# Editing a nanobody against RlpA

The starting design is a 113-residue nanobody modelled against RlpA, a bacterial endolytic peptidoglycan transglycosylase.

Target sequence: MPFARFAALAVLAVALSGCASRGGPPGEGWGTEAPSDSGPAAHEAREIGRGLASWYGEPHHGRRTANGEVFDMNTLTAAHKTLPFGTRVRVENPATGQAVVVRINDRGPFRPGRVIDLSRAAAERIGLVQAGVAPVVLYAAD

Starting nanobody: QVQLQESGGGLVQAGGSLRLSCAASGNLLRINGVGWYRQAPGKEREFVAAIYVSGYTEYADSVKGRFTISRDNAKNTVYLQMNSLKPEDTAVYYCASPSEFYWGQGTQVTVSS

Predicted complex (target, then binder):
């Protein structure tokens, strides 16, 4: 199989400090997100990419991922082109309003426009399974 | 276990057409659909087109307007209709899951000038 797996560049993850982390004067209520750019911390996490997500499960269940683990489609993992293995990424599906945090343990997809492939369990969490593919936004998670 | 098998490759003159088939021996829903990829000698494999279980389709820019991917659920088969073929389309064509982890063996397409 012509999978050219290369070591990913390290990407610094910015940890979320909570839903009320705003710069400057406090005053807004907890969990209120009416404006999307209400300060550096209100977005919860740094956006690290966006594009199409898809998913995989059977028949890959039980095969090894690129980092050498046994792929378990029932755990919250994903394939990414370059993020270091072990990186945690919050994957948001704007069409459903749902999000899931995954751990990168695999490589791919290797094509323009698709930025991440989720385990089936992760895809279920954000309503991706029946759609098969959907636009997502990726955020650093810690 | 799902097996993917391509067919329909061959030799065709520039400007001609071919229709490739990807037959699956298992449920396409389990692998989320089918993508087509191609690899010319000395080049890296590149994406051509995909169709997902929802019916959503994608095309590489180099084939838009010339290639059409379609699905026959009753036959568990995905087709790639290739029109207006160019010598640059010469390659081994593979079908694969959209995840790119499960691949067929490939079928040769040769476009003569």
């Amino acid at each position: 199989m012509p999978f050219a797996r290369f070591a990913a560049l390290a990407v610094l993850a910015v940890a979320l400090s909570g839903c009320a982390s705003r710069g400057g004067p406090p005053g807004e209520g907890w969990g209120t997100e009416a404006p999307s750019d209400s300060g550096p911390a209100a977005h919860e996490a740094r956006e690290i990419g966006r594009g199409l997500a898809s998913w995989y499960g059977e028949p890959h269940h039980g095969r090894r991922t690129a980092n050498g683990e046994v792929f378990d489609m029932n755990t919250l993992t994903a394939a990414h082109k370059t993020l270091p293995f072990g990186t945690r990424v919050r994957v948001e599906n704007p069409a459903t309003g749902q999000a899931v945090v995954v751990r990168i343990n695999d490589r791919g997809p290797f094509r323009p426009g698709r930025v991440i492939d989720l385990s089936r369990a992760a895809a279920e969490r954000i309503g991706l399974v029946q759609a098969g593919v959907a636009p997502v936004v990726l955020y650093a998670a810690d | 276990q799902v097996q993917l098998q391509e067919s329909g490759g061959g030799l065709v003159q520039a400007g001609g057409s071919l229709r490739l088939s990807c037959a699956a021996s298992g449920n396409l829903l389990r692998i989320n659909g089918v993508g087509w990829y191609r690899q010319a000698p000395g080049k890296e494999r590149e994406f051509v087109a995909a169709i997902y279980v929802s019916g959503y389709t994608e095309y590489a820019d180099s084939v838009k307007g010339r290639f059409t991917i379609s699905r026959d659920n009753a036959k568990n088969t995905v087709y790639l209709q290739m029109n207006s073929l160019k010598p640059e389309d010469t390659a081994v064509y593979y079908c694969a899951s959209p995840s790119e982890f499960y691949w067929g063996q490939g079928t040769q397409v040769t476009v003569s000038s």

Numbering runs sequentially along each chain, without an antibody scheme. The binder's CDR1 reaches target Ser54, Trp55, Glu58, Pro59 and Gly132. CDR2 lies along target Gln130 to Val133 and meets Arg111 and Arg114, while CDR3 rests on target Tyr56, Pro59 and His60.

All structures and effects here are computed, not measured: each outcome reflects how a structure predictor scores the interface. Every design is compared with its parent, the best design so far.

## F101R

Q: Binder Phe101, in CDR3, packs against target Tyr56 and His60. What does arginine do here?

A: It is predicted to improve binding, and this design becomes the parent. Arg101 keeps both contacts, adding a salt bridge to target Asp106 and a hydrogen bond to the target's Arg107 backbone. Its long stem probably replaces the ring's packing while its charged tip reaches new partners.

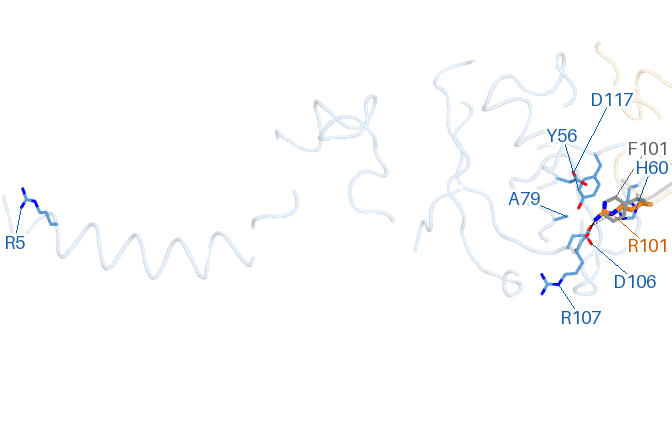
F101R near target Tyr56, His60, Asp106 and Arg107, with the old side chain gray, the new one orange and target residues blue. Each close-up shows one of several predicted models, with close polar atoms joined by dashes; a bond that most other predictions lack is treated as absent in the text.

## V53D

Q: Binder Val53, in CDR2, only grazes target Val129 to Gly132. How does aspartate fare?

A: Computed binding goes down, so valine stays. Asp53 finds no stable contact. This stretch offers no positive side chain, which may leave the new charge uncompensated.

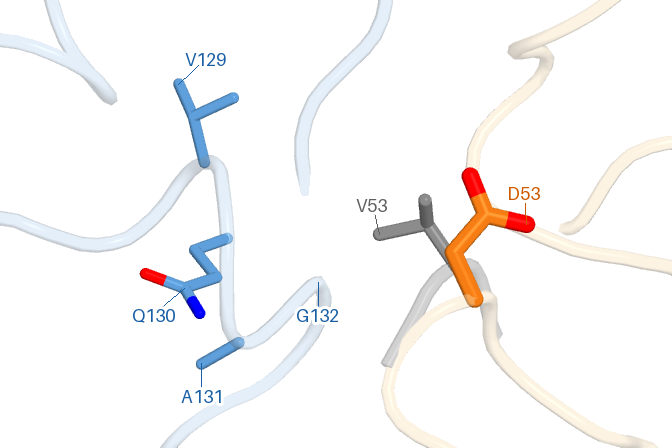
V53D beside target Val129, Gln130, Ala131 and Gly132.

## R30A

Q: In the parent, binder Arg30 of CDR1 lightly touches target Trp55 and Glu58. What happens with alanine?

A: The edit is predicted to be harmless, but is not kept. Ala30 brushes the same residues and target Pro59. Although binder Asn32 loses its hydrogen bonds to target Trp55, the arginine appears dispensable.

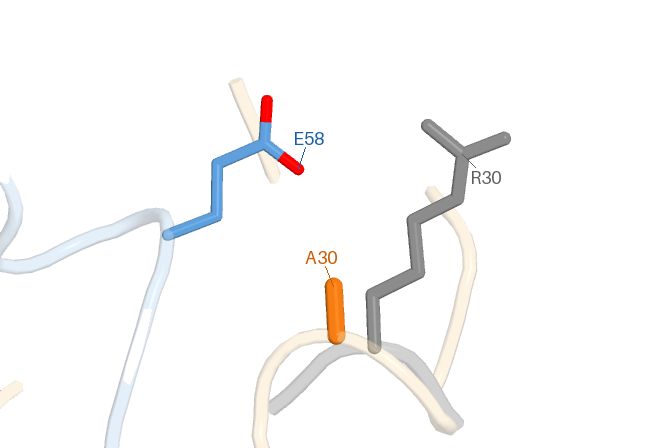
R30A near target Glu58.

## S99A and R101I

Q: In CDR3, binder Ser99 packs on target Tyr56, and Arg101 engages target Tyr56, His60, Asp106 and Arg107. What if both become nonpolar?

A: The modelled interaction gets weaker, and the parent stands. The binder shifts, Ala99 skims target Lys81 and Thr82, and Ile101 has no steady partner. Losing the salt bridge is a plausible cause, but the two edits cannot be separated.

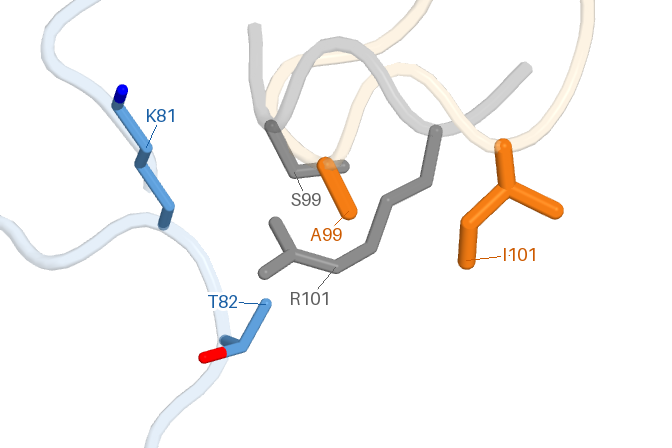
S99A and R101I near target Lys81 and Thr82, with the old binder overlaid on the new pose.

## Y102S

Q: Binder Tyr102, in CDR3, packs on target Pro59, His60 and Arg63, hydrogen bonding to Arg63 and the Pro59 backbone. What does serine change?

A: Computed binding goes down sharply, so tyrosine stays. Ser102 makes only glancing contact with target Pro59. It retains a hydroxyl, but seemingly lacks the ring's reach and packing surface.

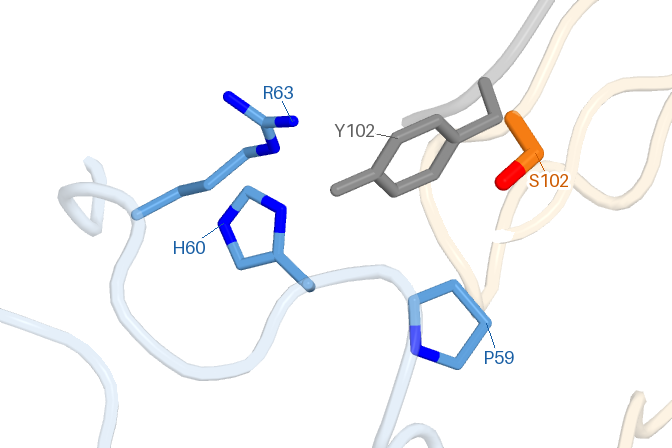
Y102S beside target Pro59, His60 and Arg63.

## Y52G

Q: Binder Tyr52, in CDR2, hydrogen bonds to target Arg111 and Arg114 and packs on Gly132 and Val133. What follows from glycine?

A: The design is far inferior by the score and is dropped. The model cannot place the binder with confidence, so new contacts are unknown. Tyrosine may act as an anchor between two target loops.

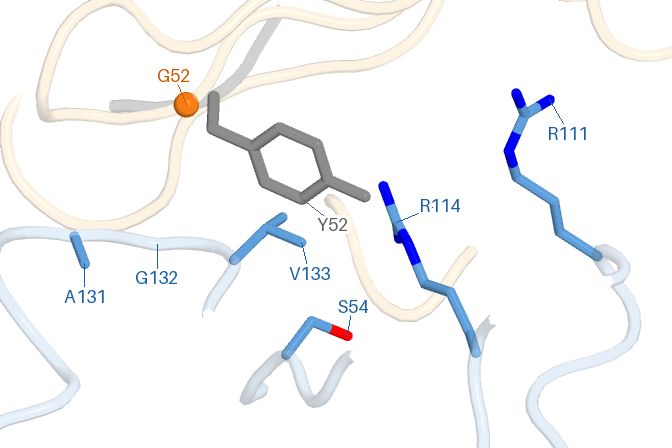
Y52G with target Arg111, Arg114, Gly132 and Val133.

## Y56F

Q: Binder Tyr56, in CDR2, rests against target Val133. What is the effect of phenylalanine, which lacks the hydroxyl?

A: Computed binding is about level, and the parent is retained. Phe56 still packs on target Val133, suggesting that the ring suffices for this hydrophobic contact.

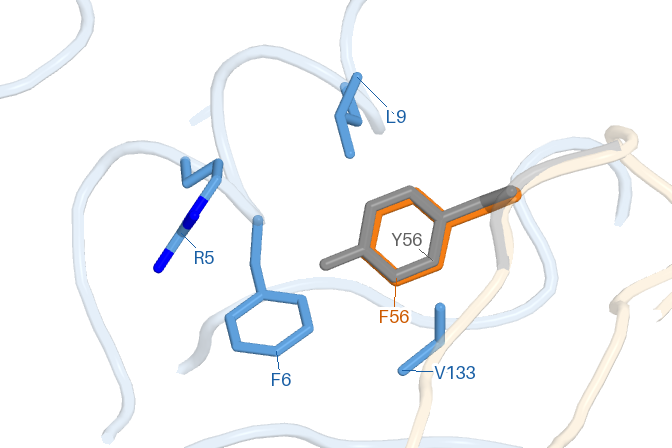
Y56F near target Val133, with the old binder overlaid on the new pose.

## A50E

Q: Binder Ala50, in CDR2, is just within reach of target Arg111. How does glutamate do?

A: It is predicted to be harmful and is set aside. Glu50 forms salt bridges with target Arg111 and Arg114, but the binder shifts. Binder Glu100 gains contacts, while Asn32 and Pro98 lose hydrogen bonds and Ser99 loses its packing. The new charge pairs apparently do not repay that disruption.

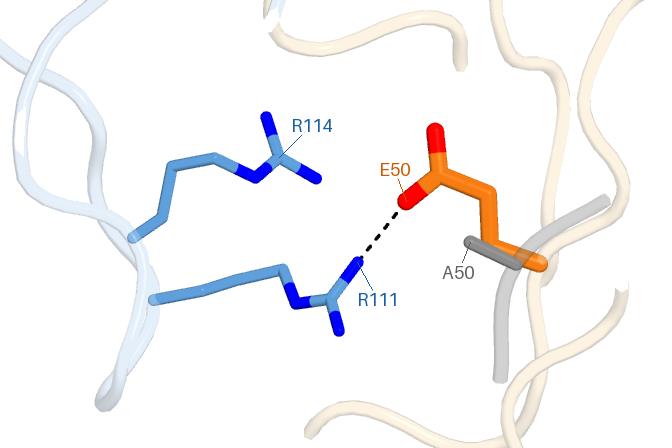
A50E with target Arg111 and Arg114.

## N32M

Q: Binder Asn32, in CDR1, hydrogen bonds to target Ser54, Trp55 and Gly132, also packing on the latter two. What does methionine do?

A: It is predicted to impair binding, so asparagine stays. The binder docks differently, with Met32 brushing target Arg107 and Phe110. The original site probably favors a compact amide that can both donate and accept hydrogen bonds.

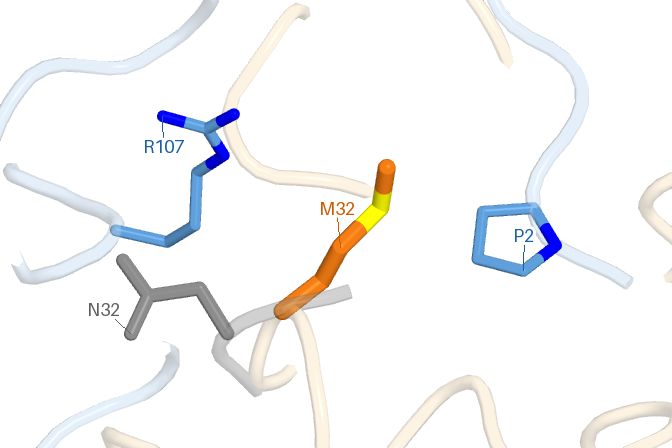
N32M near target Pro2 and Arg107, with the old binder overlaid on the new pose.

## Y52M

Q: Binder Tyr52 links the target's Arg111 and Arg114 to its Gly132 and Val133. How does methionine compare?

A: The modelled interaction gets weaker, and the edit is discarded. In a different pose, Met52 packs on target His60. Hydrophobic bulk alone seems unable to replace the ring and hydroxyl.

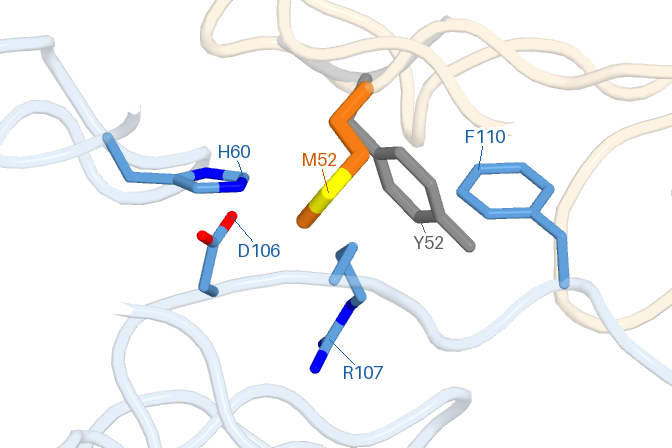
Y52M near target His60 and Phe110, with the old binder overlaid on the new pose.

## S54R and R101K

Q: Binder Ser54, in CDR2, packs on target Ala131 and hydrogen bonds to its backbone. Binder Arg101 engages target Tyr56, His60, Asp106 and Arg107. What do arginine and lysine, respectively, bring?

A: The pair is inferior by the score, and neither is kept. The pose shifts, and Arg54 packs on target Gln130 and Ala131 without the hydrogen bond. Lys101 keeps the old contacts except target His60. Either edit could be responsible.

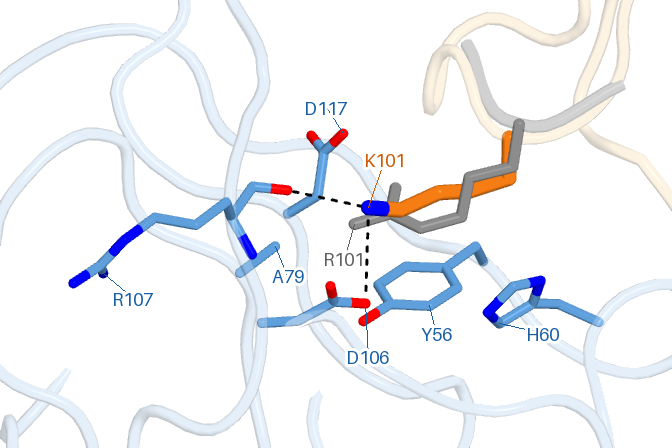
R101K with target Tyr56, His60, Asp106 and Arg107.

## S99T

Q: Binder Ser99 packs against target Tyr56. What comes of threonine's extra methyl group?

A: Computed binding goes up, making this the new parent. Thr99 packs on both Tyr56 and Asp117 of the target. The methyl probably fills a little spare room while the hydroxyl is preserved.

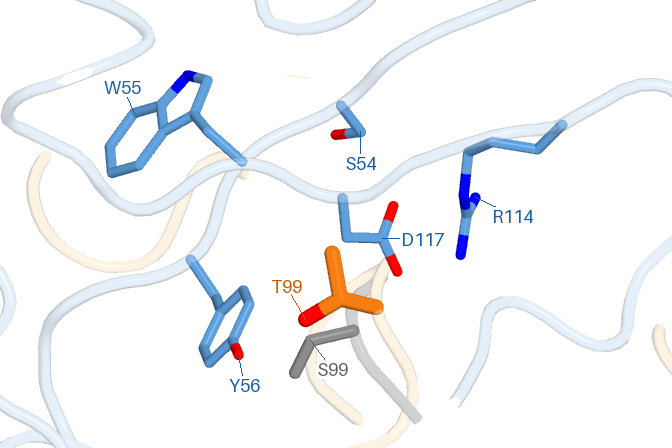
S99T with target Tyr56 and Asp117.

## R101Y

Q: Binder Arg101 now forms salt bridges with target Asp106 and Asp117, alongside its Tyr56, His60 and Arg107 contacts. How does tyrosine fare?

A: It is predicted to be very harmful, so arginine stays. Tyr101 makes only a hydrogen bond to target Asp117. As with the original phenylalanine, a neutral ring seems a poorer match for this acidic site.

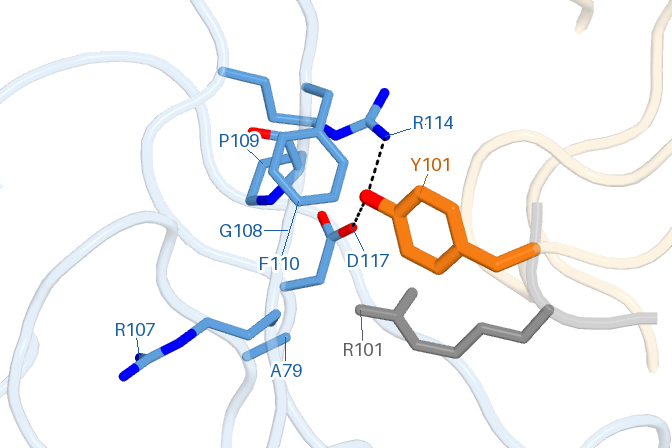
R101Y near target Arg107, Phe110 and Asp117.

## S54G and E58D

Q: In CDR2, binder Ser54 touches and hydrogen bonds to target Ala131, and binder Glu58 forms a salt bridge with target Arg111. What happens when both shrink?

A: The modelled interaction gets stronger, and both edits enter the parent. Gly54 makes backbone-to-backbone hydrogen bonds with target Gln130 and Ala131. Asp58 keeps the salt bridge, though binder Tyr52 loses its bond to target Arg111. Glycine may let the backbones approach more closely, but neither edit can be credited alone.

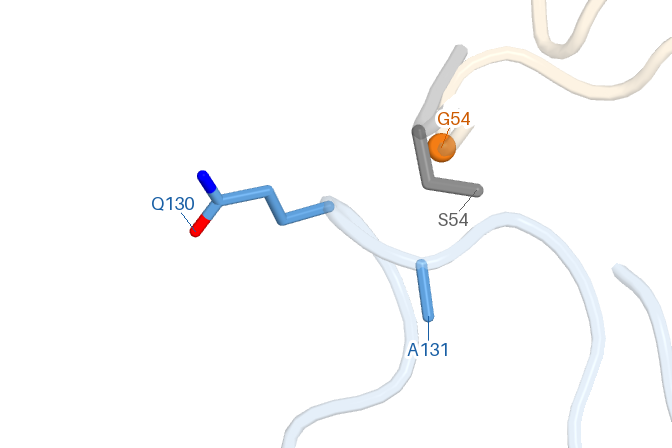
S54G beside target Gln130 and Ala131.

## Y59W

Q: Binder Tyr59, in CDR2, hydrogen bonds through its backbone to target Arg111. What does tryptophan change?

A: The edit is predicted to be neutral and is not carried forward. Trp59 hardly reaches target Arg111. Elsewhere, binder Glu100 gains a salt bridge to target Arg114 and binder Tyr102 loses contact with target Arg63, changes that may offset each other.

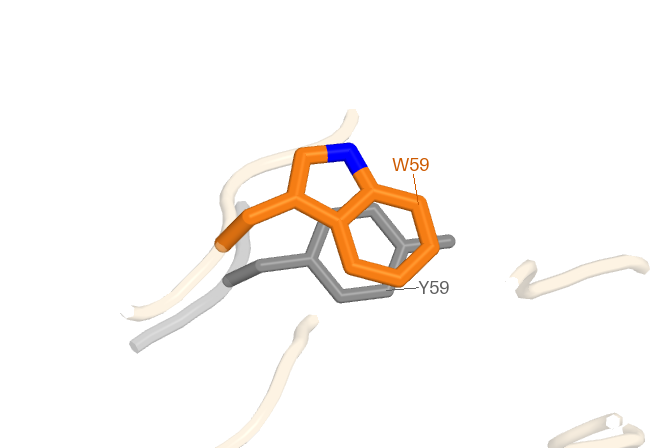
Y59W, with no target residue close enough to be drawn.

## Y52H

Q: Binder Tyr52 still hydrogen bonds to target Arg114 and packs on Gly132 and Val133. How does histidine's polar ring compare?

A: Computed binding drops steeply, so tyrosine remains. The binder adopts another pose, with His52 against target Phe110. Together with the glycine and methionine results, this suggests that the site needs tyrosine's length, ring and hydroxyl in combination.

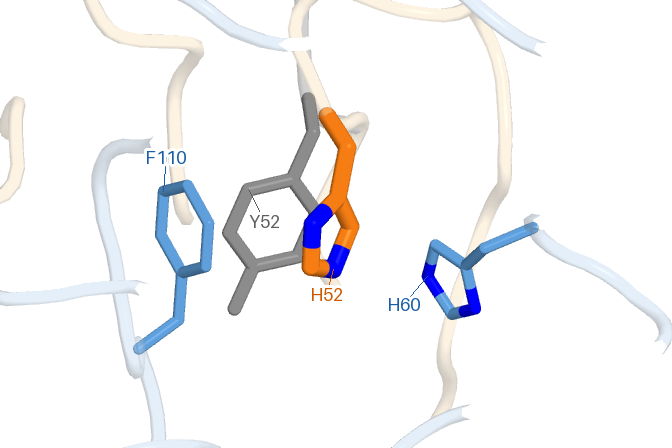
Y52H near target His60 and Phe110, with the old binder overlaid on the new pose.

## G54D

Q: Binder Gly54 pairs its backbone with those of target Gln130 and Ala131. What does aspartate do?

A: It is predicted to impair binding severely, and glycine stays. No reliable pose emerges. A charged side chain may crowd the target's backbone carbonyls and be repelled by them.

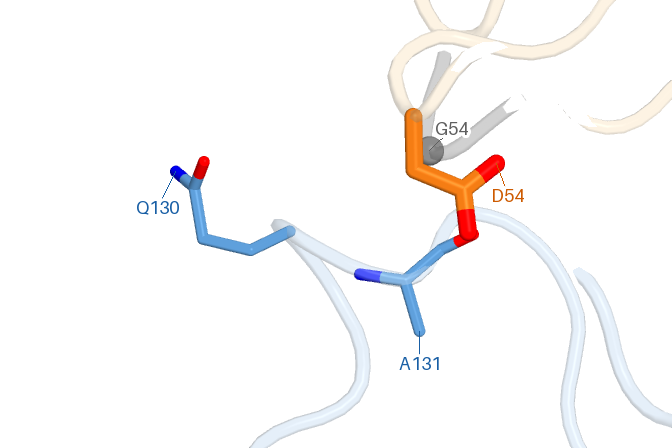
G54D beside target Gln130 and Ala131.

## N32Y

Q: Binder Asn32 hydrogen bonds to target Ser54 and to the backbones of Trp55 and Gly132. What happens with tyrosine?

A: The modelled interaction gets much weaker, leaving the parent unchanged. The binder shifts, and Tyr32 packs on target Trp55, Tyr56 and Glu58, bonding to the Gly57 and Glu58 backbones. Binder Arg30 loses a salt bridge to target Glu58. Like methionine, tyrosine is probably too large to reproduce asparagine's network.

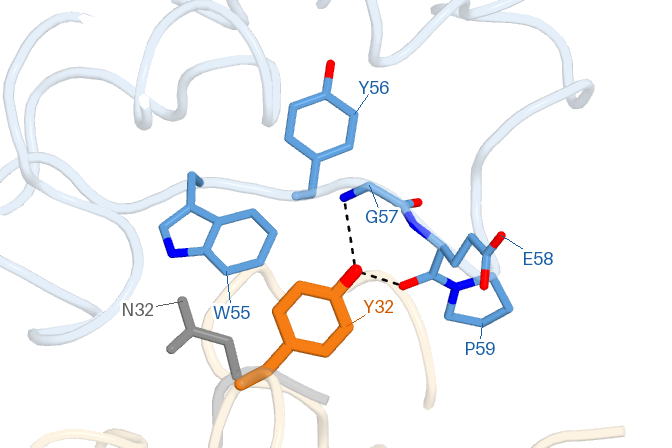
N32Y along target Trp55 to Pro59, with the old binder overlaid on the new pose.

## The resulting design

The best design carries F101R, S99T, S54G and E58D. It is far superior to the start by the score, and its interface is predicted with confidence.

Final nanobody: QVQLQESGGGLVQAGGSLRLSCAASGNLLRINGVGWYRQAPGKEREFVAAIYVGGYTDYADSVKGRFTISRDNAKNTVYLQMNSLKPEDTAVYYCASPTERYWGQGTQVTVSS

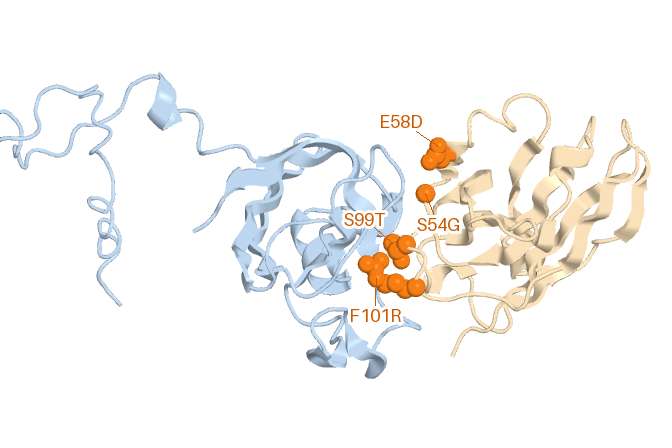
The final complex, with the target pale blue, the binder pale orange and side chains that differ from the start as orange spheres.

## What this target wants

The predictions favor four main binder anchors. Asn32 offers a compact amide to target Ser54, Trp55 and Gly132. Tyr52 spans target Arg114, Gly132 and Val133. Arg101 brings a long, positive side chain to target Asp106 and Asp117, and Tyr102 lays a ring against target Pro59 and Arg63.

Around these, the predictions favor threonine at binder position 99 and, tested only together, glycine at 54 with aspartate at 58. Positions 30, 56 and 59 tolerate the substitutions tried.

They disfavor replacing the anchors, placing acids at binder positions 53 or 54 beside the target's Val129 to Gly132 stretch, and adding a salt bridge that displaces the binder, as glutamate at position 50 appears to do.